Editing a nanobody against a DOT1 domain-containing protein

The target, a DOT1 domain-containing protein from Thermodesulforhabdus norvegica: MLRSEEFRKIYRYYAELYKIHDEVPYRSTSVGMWAVSRPVSIYYFFQKLNLQGRRLFIDAGSGDGVVVAVASIFTNAVGIEIDPELCTLAAQAYRTLDLANASVICGNYLTLNIYYADTIYIYPDKPFDPLADLLKSKNWSGELWVYGLHFPPRGWTLRATETAGRDRLCVYAI

The starting nanobody, numbered sequentially along its chain: QVQLVESGGGLVQAGGSLRLSCAASGSSISMPVHGWYRQAPGKQRELVAAINFPEFKPYADSVKGRFTLSRDNAKNTVYLQMNSLKPEDTAVYYCNVIEDAVYWGQGTQVTVSS

Predicted starting complex, target first:
């Protein structure tokens, strides 16, 4: 199956989950695309950053699991989420979509041994110094992928910034 | 719909070992026990070890190297081998599955005395 076909299945699943409907004849796609534009940008970013060349992707605070679902098209992808309701939602998505490379762990990423991942992704809503400091303390050699510009990790080197419209994915390394 | 039974807990001296079992039954055919959690009195339930992909079993830093997760698919049972037990491992241990909801077992008490 082409990656674009897998992505469209994921996109449609989450669009239906959030009741983004095609009530306009040429699709509520314009409304649906706006409401779920982040998965489209994430798919673009993961292609640009060669995620298929990575071994293990971890989403720290994976929420509803959409980022992990998209990442699973390219490599082994694991979400870590502390909210059990969000974990259930993600697990149901991965099972329904038959995503063999996607999974969710219901737990606290600050207490788990995640340093074997070569890519850790986060979409922060606040400074995430505890995670950033933890990874530095372990001398972790992977890449930290941070969505958005608002919460850069202190003491990390910015390696790249990918742009899709207003969306940004920033790549950091120690 | 999914029934989980933990067993194997008990009282043990520091440095000792226990093996916990989580047996799953019910309608789940591709039912993976998600992992083991523990909760000490007055503390939040914490993840101890999780099964994910066949080769990927993340552990809490506090138990890495001492605890080992394993599975017997024929019995639909997941085990937690706990070695070098410490008093701070004292807790009720729970297993779960994540399907249409999170299903928990009743828990099994582990008490590690000094």
């Amino acid at each position: 199956m082409l990656r674009s076909e897998e992505f469209r299945k994921i996109y449609r699943y989450y669009a239906e989950l959030y009741k983004i409907h095609d009530e306009v004849p040429y699709r509520s796609t314009s409304v649906g695309m706006w409401a779920v534009s982040r998965p489209v940008s994430i798919y673009y970013f993961f292609q640009k950053l060669n995620l298929q060349g990575r071994r293990l992707f971890i989403d720290a605070g994976s929420g509803d699991g959409v980022v992990v679902a998209v990442a699973s098209i390219f490599t082994n992808a694991v979400g870590i989420e502390i909210d059990p309701e969000l974990c259930t939602l993600a697990a149901q998505a991965y099972r329904t979509l038959d995503l063999a490379n996607a999974s969710v762990i219901c737990g606290n990423y600050l207490t788990l041994n995640i340093y074997y991942a070569d890519t850790i992704y986060i979409y922060p809503d606040k400074p995430f110094d505890p995670l950033a400091d933890l990874l530095k303390s372990k001398n972790w050699s992977g890449e930290l992928w941070v969505y958005g510009l608002h919460f850069p990790p202190r003491g990390w080197t910015l390696r790249a910034t990918e742009t899709a419209g207003r969306d940004r994915l920033c790549v950091y390394a120690i | 719909q999914v029934q989980l039974v933990e067993s194997g807990g008990g009282l043990v001296q520091a440095g000792g070992s226990l093996r916990l079992s989580c047996a799953a039954s019910g309608s789940s055919i591709s039912m993976p026990v998600h992992g083991w959690y523990r909760q000490a009195p007055g503390k939040q339930r914490e993840l101890v070890a999780a099964i994910n992909f066949p080769e990927f079993k993340p552990y809490a830093d506090s138990v890495k190297g001492r605890f080992t997760l394993s599975r017997d698919n024929a019995k639909n049972t997941v085990y937690l081998q706990m070695n070098s037990l410490k008093p701070e491992d004292t807790a009720v241990y729970y297993c779960n599955v994540i399907e249409d909801a999170v299903y928990w077992g009743q828990g099994t008490q582990v008490t590690v005395s000094s």

All structures and outcomes here come from computer predictions, not measurements, and real binding may differ.

1. Should H34→T, in the binder's CDR1, be avoided? Yes, predicted binding drops. The histidine rests against target I105 and hydrogen bonds to the backbone of target C106. Threonine makes no lasting contact, probably because it is too short to reach that strand. The starting sequence remains the working design.

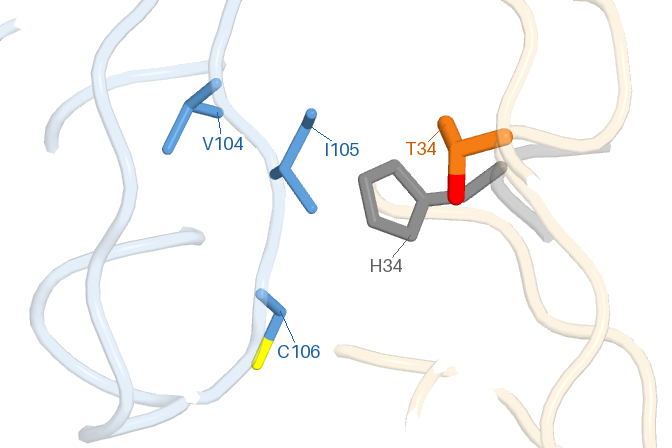
H34→T beside target V104, I105 and C106, with the old side chain gray, the new one orange and target residues blue. The close-ups each come from a single predicted structure, whose polar contacts are dashed; only those that persist from model to model count as bonds in the text.

2. Does F56→M/Y59→W, in CDR2, favor or disfavor binding? It strongly disfavors it in the prediction, and the mutant cannot be reliably placed on the target. Binder F56 had covered hydrophobic target residues L56, V78 and Y116, while binder Y59 paired backbone to backbone with target N113. Flexible methionine may fit poorly, or tryptophan may be too bulky; the pair cannot tell us which.

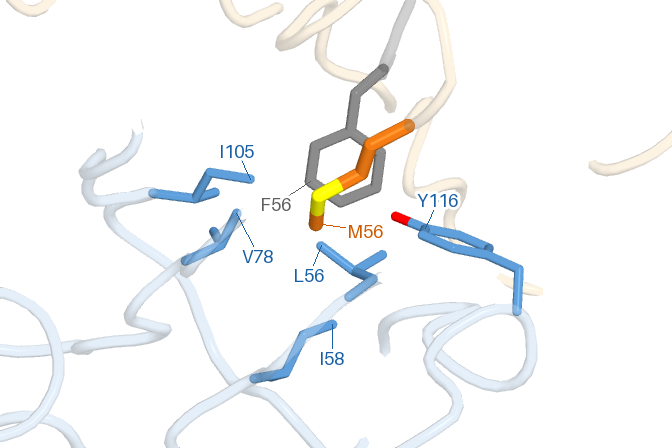
F56→M with target L56, I58, V78, I105 and Y116.

3. Might N52→E, also in CDR2, make this a weaker binder? Yes, it is predicted to be much weaker, with no dependable binding arrangement. The asparagine touches target V78 and hydrogen bonds to target S103. Glutamate is longer and charged, likely a poor match for this largely nonpolar stretch of sheet.

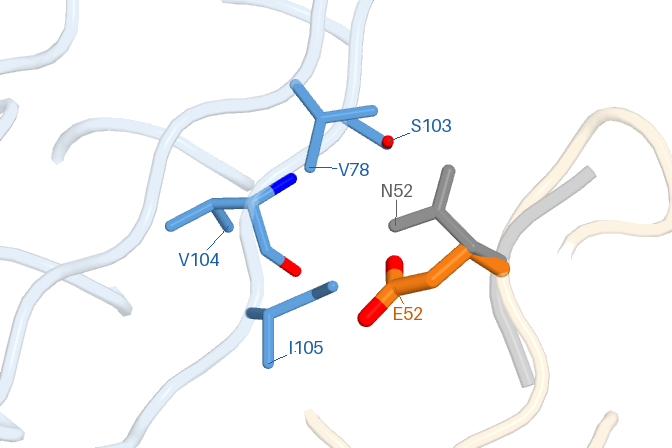
N52→E overlaid on the earlier design's pose, near target V78, S103, V104 and I105.

4. Relative to the working design, is the Y59→S mutant tighter or looser? Looser, by prediction. Serine keeps the backbone pairing with target N113 and adds another hydrogen bond there. Elsewhere, binder E55 bonds to target N76 and binder E99 forms a salt bridge with target R95, but binder H34 loses its bond to target C106. New polar contacts evidently do not guarantee a gain.

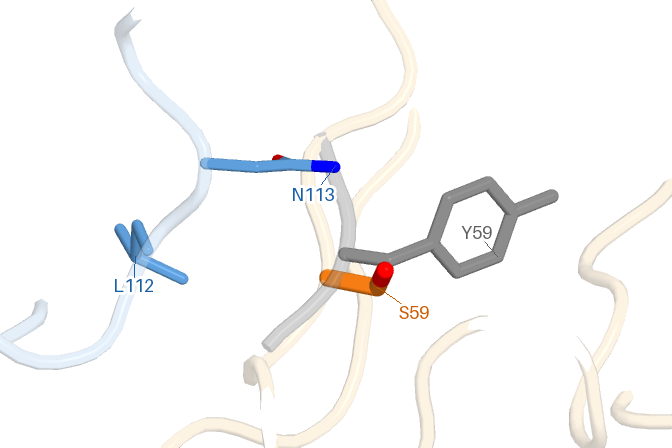
Y59→S next to target L112 and N113.

5. Should N52→T/Y59→N be avoided? No, it greatly boosts predicted binding and becomes the working design. Binder T52 trades the hydrogen bond to target S103 for close contact with target S103 and I105, which plausibly suits its compact, branched shape. Binder N59 keeps the backbone pairing with target N113 and adds a hydrogen bond. This mutant cannot separate the edits, and it improves even though binder H34 lets go of target I105 and C106.

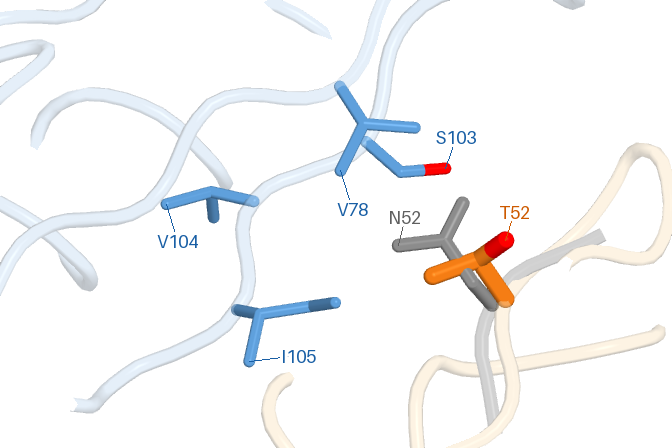
N52→T with target V78, S103, V104 and I105.

6. Does F56→I help or hinder binding? The model says it hinders. In the working design, the binder's phenylalanine spans target L56, I58, V78, I105 and Y116. Isoleucine reaches only target L56 and Y116. Being hydrophobic seems insufficient here: the patch appears to need the breadth of the ring.

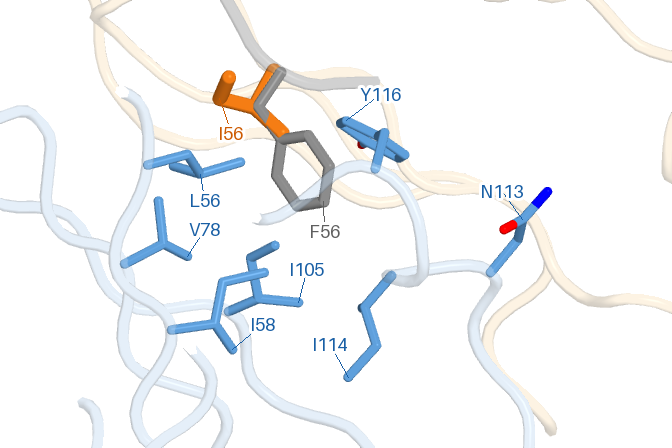
F56→I among target L56, I58, V78, I105, N113, I114 and Y116.

7. Would F53→L/F56→H, both in CDR2, weaken the binder? Yes, predicted binding falls sharply. Binder F53 only grazes target A100 and S103, and its leucine replacement gains a backbone hydrogen bond to S103. Binder H56, like isoleucine before it, holds only target L56 and Y116. The smaller, more polar ring is a plausible culprit, though this pair alone cannot establish that.

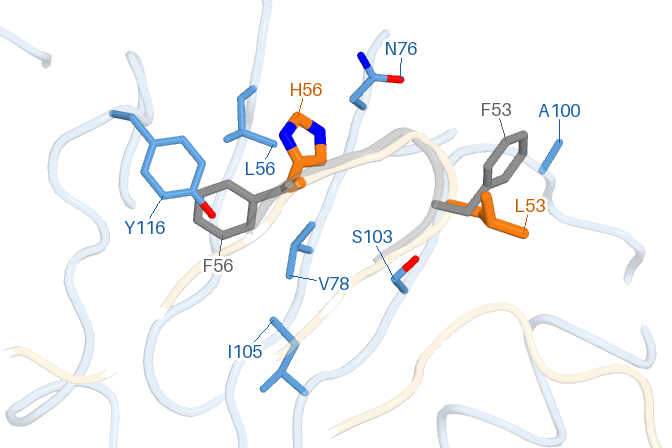
F53→L/F56→H with target L56, N76, V78, A100, S103, I105 and Y116.

8. Is the CDR2 mutant A50→S/F53→G tighter or looser than the working design? It is expected to be far looser, and no trustworthy complex emerges. Binder A50 had sat against target I105, where a hydroxyl may be unwelcome. Binder F53 had little contact to lose, but glycine could make the loop too flexible. Either edit, or both, may be responsible.

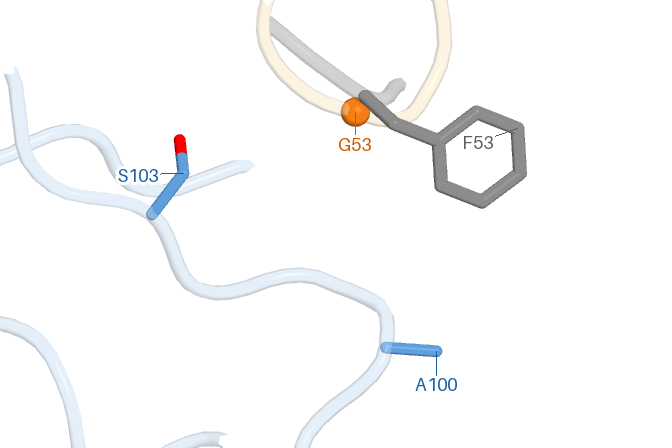
F53→G near target A100 and S103.

9. Should V33→L/E99→W, in CDR1 and CDR3, be avoided? Yes, computed binding drops steeply. Binder V33 brushes target S103, V104 and I105, and binder E99 brushes target A91 and R95. The leucine now leans on I105, while the tryptophan lies against helix residue R95 and makes a backbone hydrogen bond to it. These firmer contacts do not explain the loss.

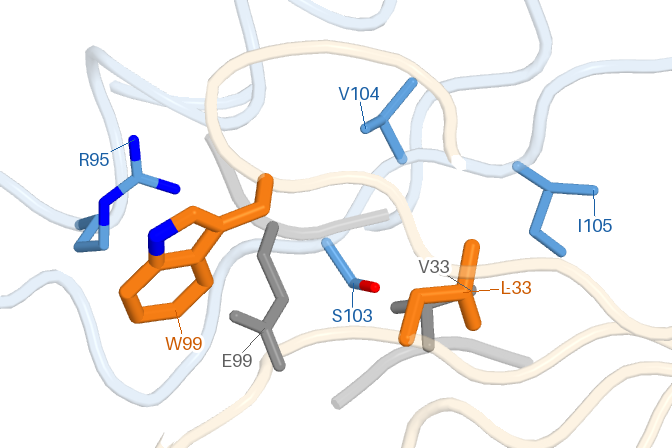
V33→L/E99→W with target R95, S103, V104 and I105.

10. Does P54→V, in CDR2, favor or disfavor binding? It is predicted to disfavor it. The proline nestles against target loop residue N76, which valine scarcely reaches, and binder T52 also loses contact with target S103. Proline's rigid backbone may hold CDR2 in a shape that serves both contacts.

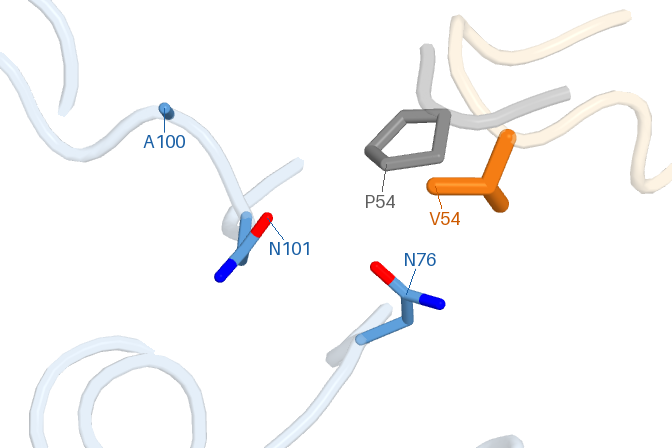
P54→V beside target N76, A100 and N101.

11. Might F53→L by itself make a weaker binder? Not weaker; it is predicted to be stronger, and becomes the working design. The ring's glancing contacts with target A100 and S103 give way to a backbone hydrogen bond to S103, which binder V33 now touches too. A smaller side chain may let the loop settle closer. This also points to F56→H as the trouble in mutant 7.

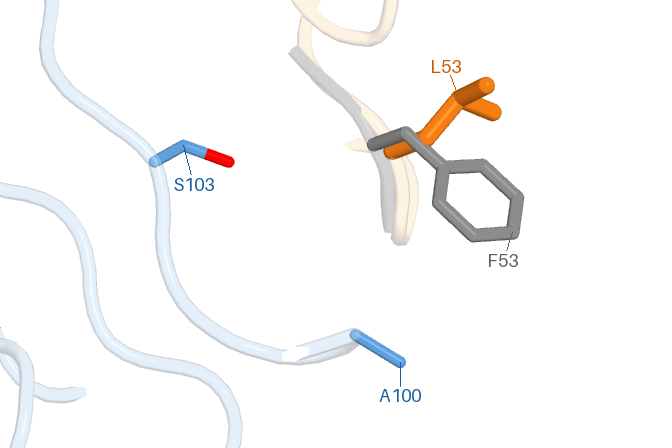
F53→L near target A100 and S103.

12. Against the working design, is the reversion T52→N tighter or looser? Much looser, the model predicts. Asparagine touches target V78 and I105 and restores the hydrogen bond to target S103, and binder H34 regains its old contacts. However, binder L53 loses its backbone bond to S103, and binder A50 leaves I105. Threonine therefore matters in its own right, perhaps by seating its neighbors on the strand.

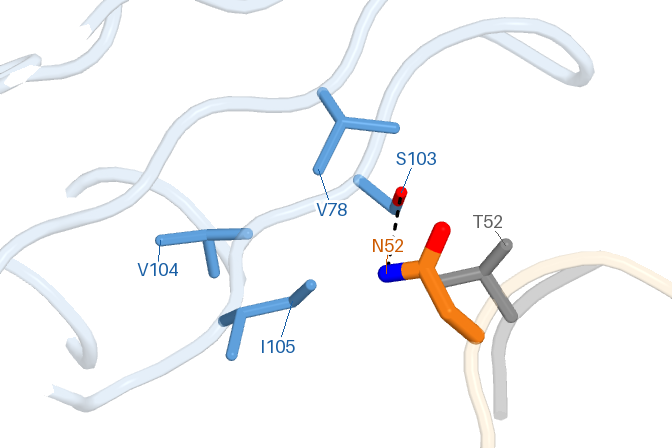
T52→N with target V78, S103, V104 and I105.

13. Should M31→Q, in CDR1, be avoided? Yes, predicted binding declines. Neither side chain holds a steady contact with the target, so the effect is presumably indirect. Binder V33, P54 and I98 slip away from target S103, N101 and A91, respectively, suggesting that methionine helps support the binding loops.

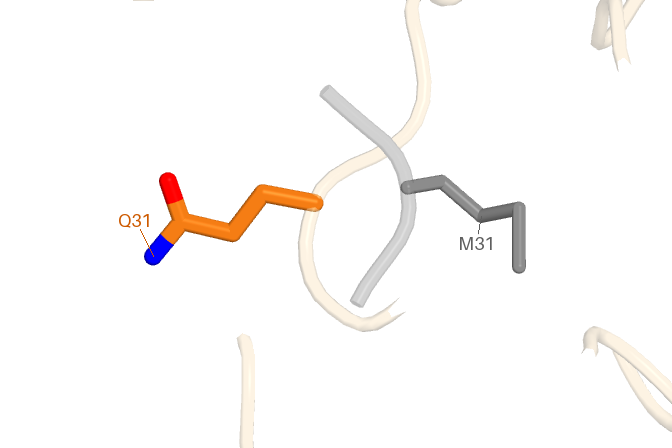
M31→Q, with no target residue near enough to show.

14. Does E55→D/N59→T, in CDR2, help or hinder binding? It is expected to hinder it. The shorter aspartate gives up a faint contact with target N76, while threonine keeps the backbone pairing with target N113. Binder V33 and P54 also lose touch with target S103 and N101. The loop may shift, but neither edit can be singled out.

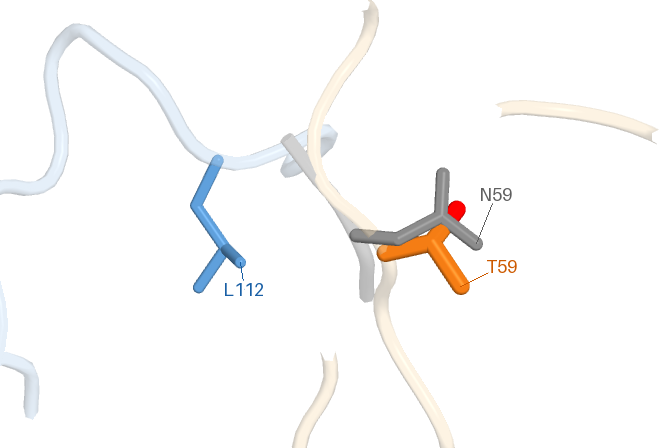
N59→T beside target L112.

15. Would L53→N make this a weaker binder? No, a stronger one according to the prediction, and the edit is kept. Both residues make the same backbone hydrogen bond to target S103, while binder V33 leaves S103 and binder I98 leaves target C87 and A91. The contacts do not explain the gain, though a polar side chain may be more comfortable where leucine had nothing to lie against.

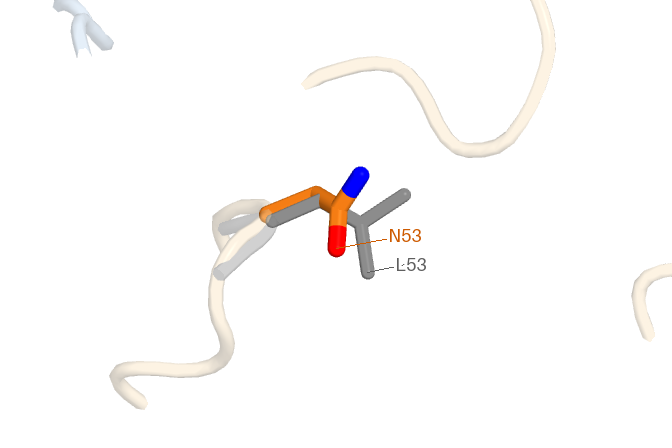
L53→N, with no target residue close enough to appear.

The best design overall carries N52→T/F53→N/Y59→N and is predicted to bind far better than the start, with a confidently modelled interface.

Its sequence: QVQLVESGGGLVQAGGSLRLSCAASGSSISMPVHGWYRQAPGKQRELVAAITNPEFKPNADSVKGRFTLSRDNAKNTVYLQMNSLKPEDTAVYYCNVIEDAVYWGQGTQVTVSS

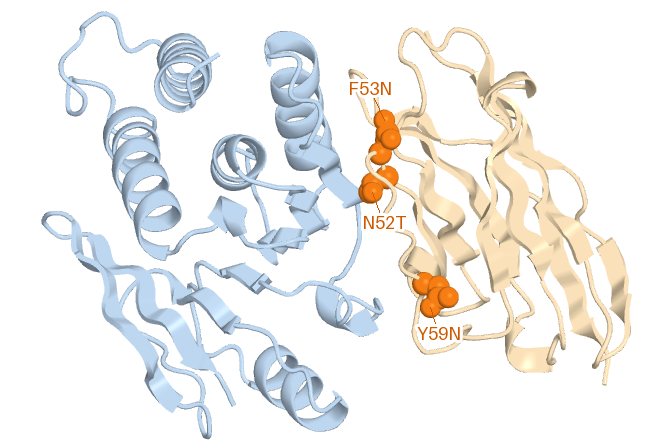
The final complex, with the target pale blue, the binder pale orange and the side chains that differ from the start as orange spheres.

The predictions favor a binder whose CDR2 fits closely over the target's hydrophobic sheet. Binder F56 supplies a broad nonpolar ring across target L56, I58, V78, I105 and Y116. Compact T52 meets target V78, S103 and I105, with binder A50 and P58 also against I105. Binder P54 rests on target N76 and N101. Binder positions 53 and 59 bond through their backbones to target S103 and N113, and the best design has asparagine at both.

The binder's framework adds hydrogen bonds from Y37 to target C106 and from D61 to target T111 and Y115, while its L47 covers target L112. At the periphery, binder I29, I98, D100 and V102 meet target R95, V104, Q92 and P84, respectively.

The predictions argue against glutamate or asparagine at binder position 52, a smaller or more polar side chain at 56, valine at 54 and glutamine at 31. They also warn against simply collecting contacts, since several mutants that add them are expected to bind worse.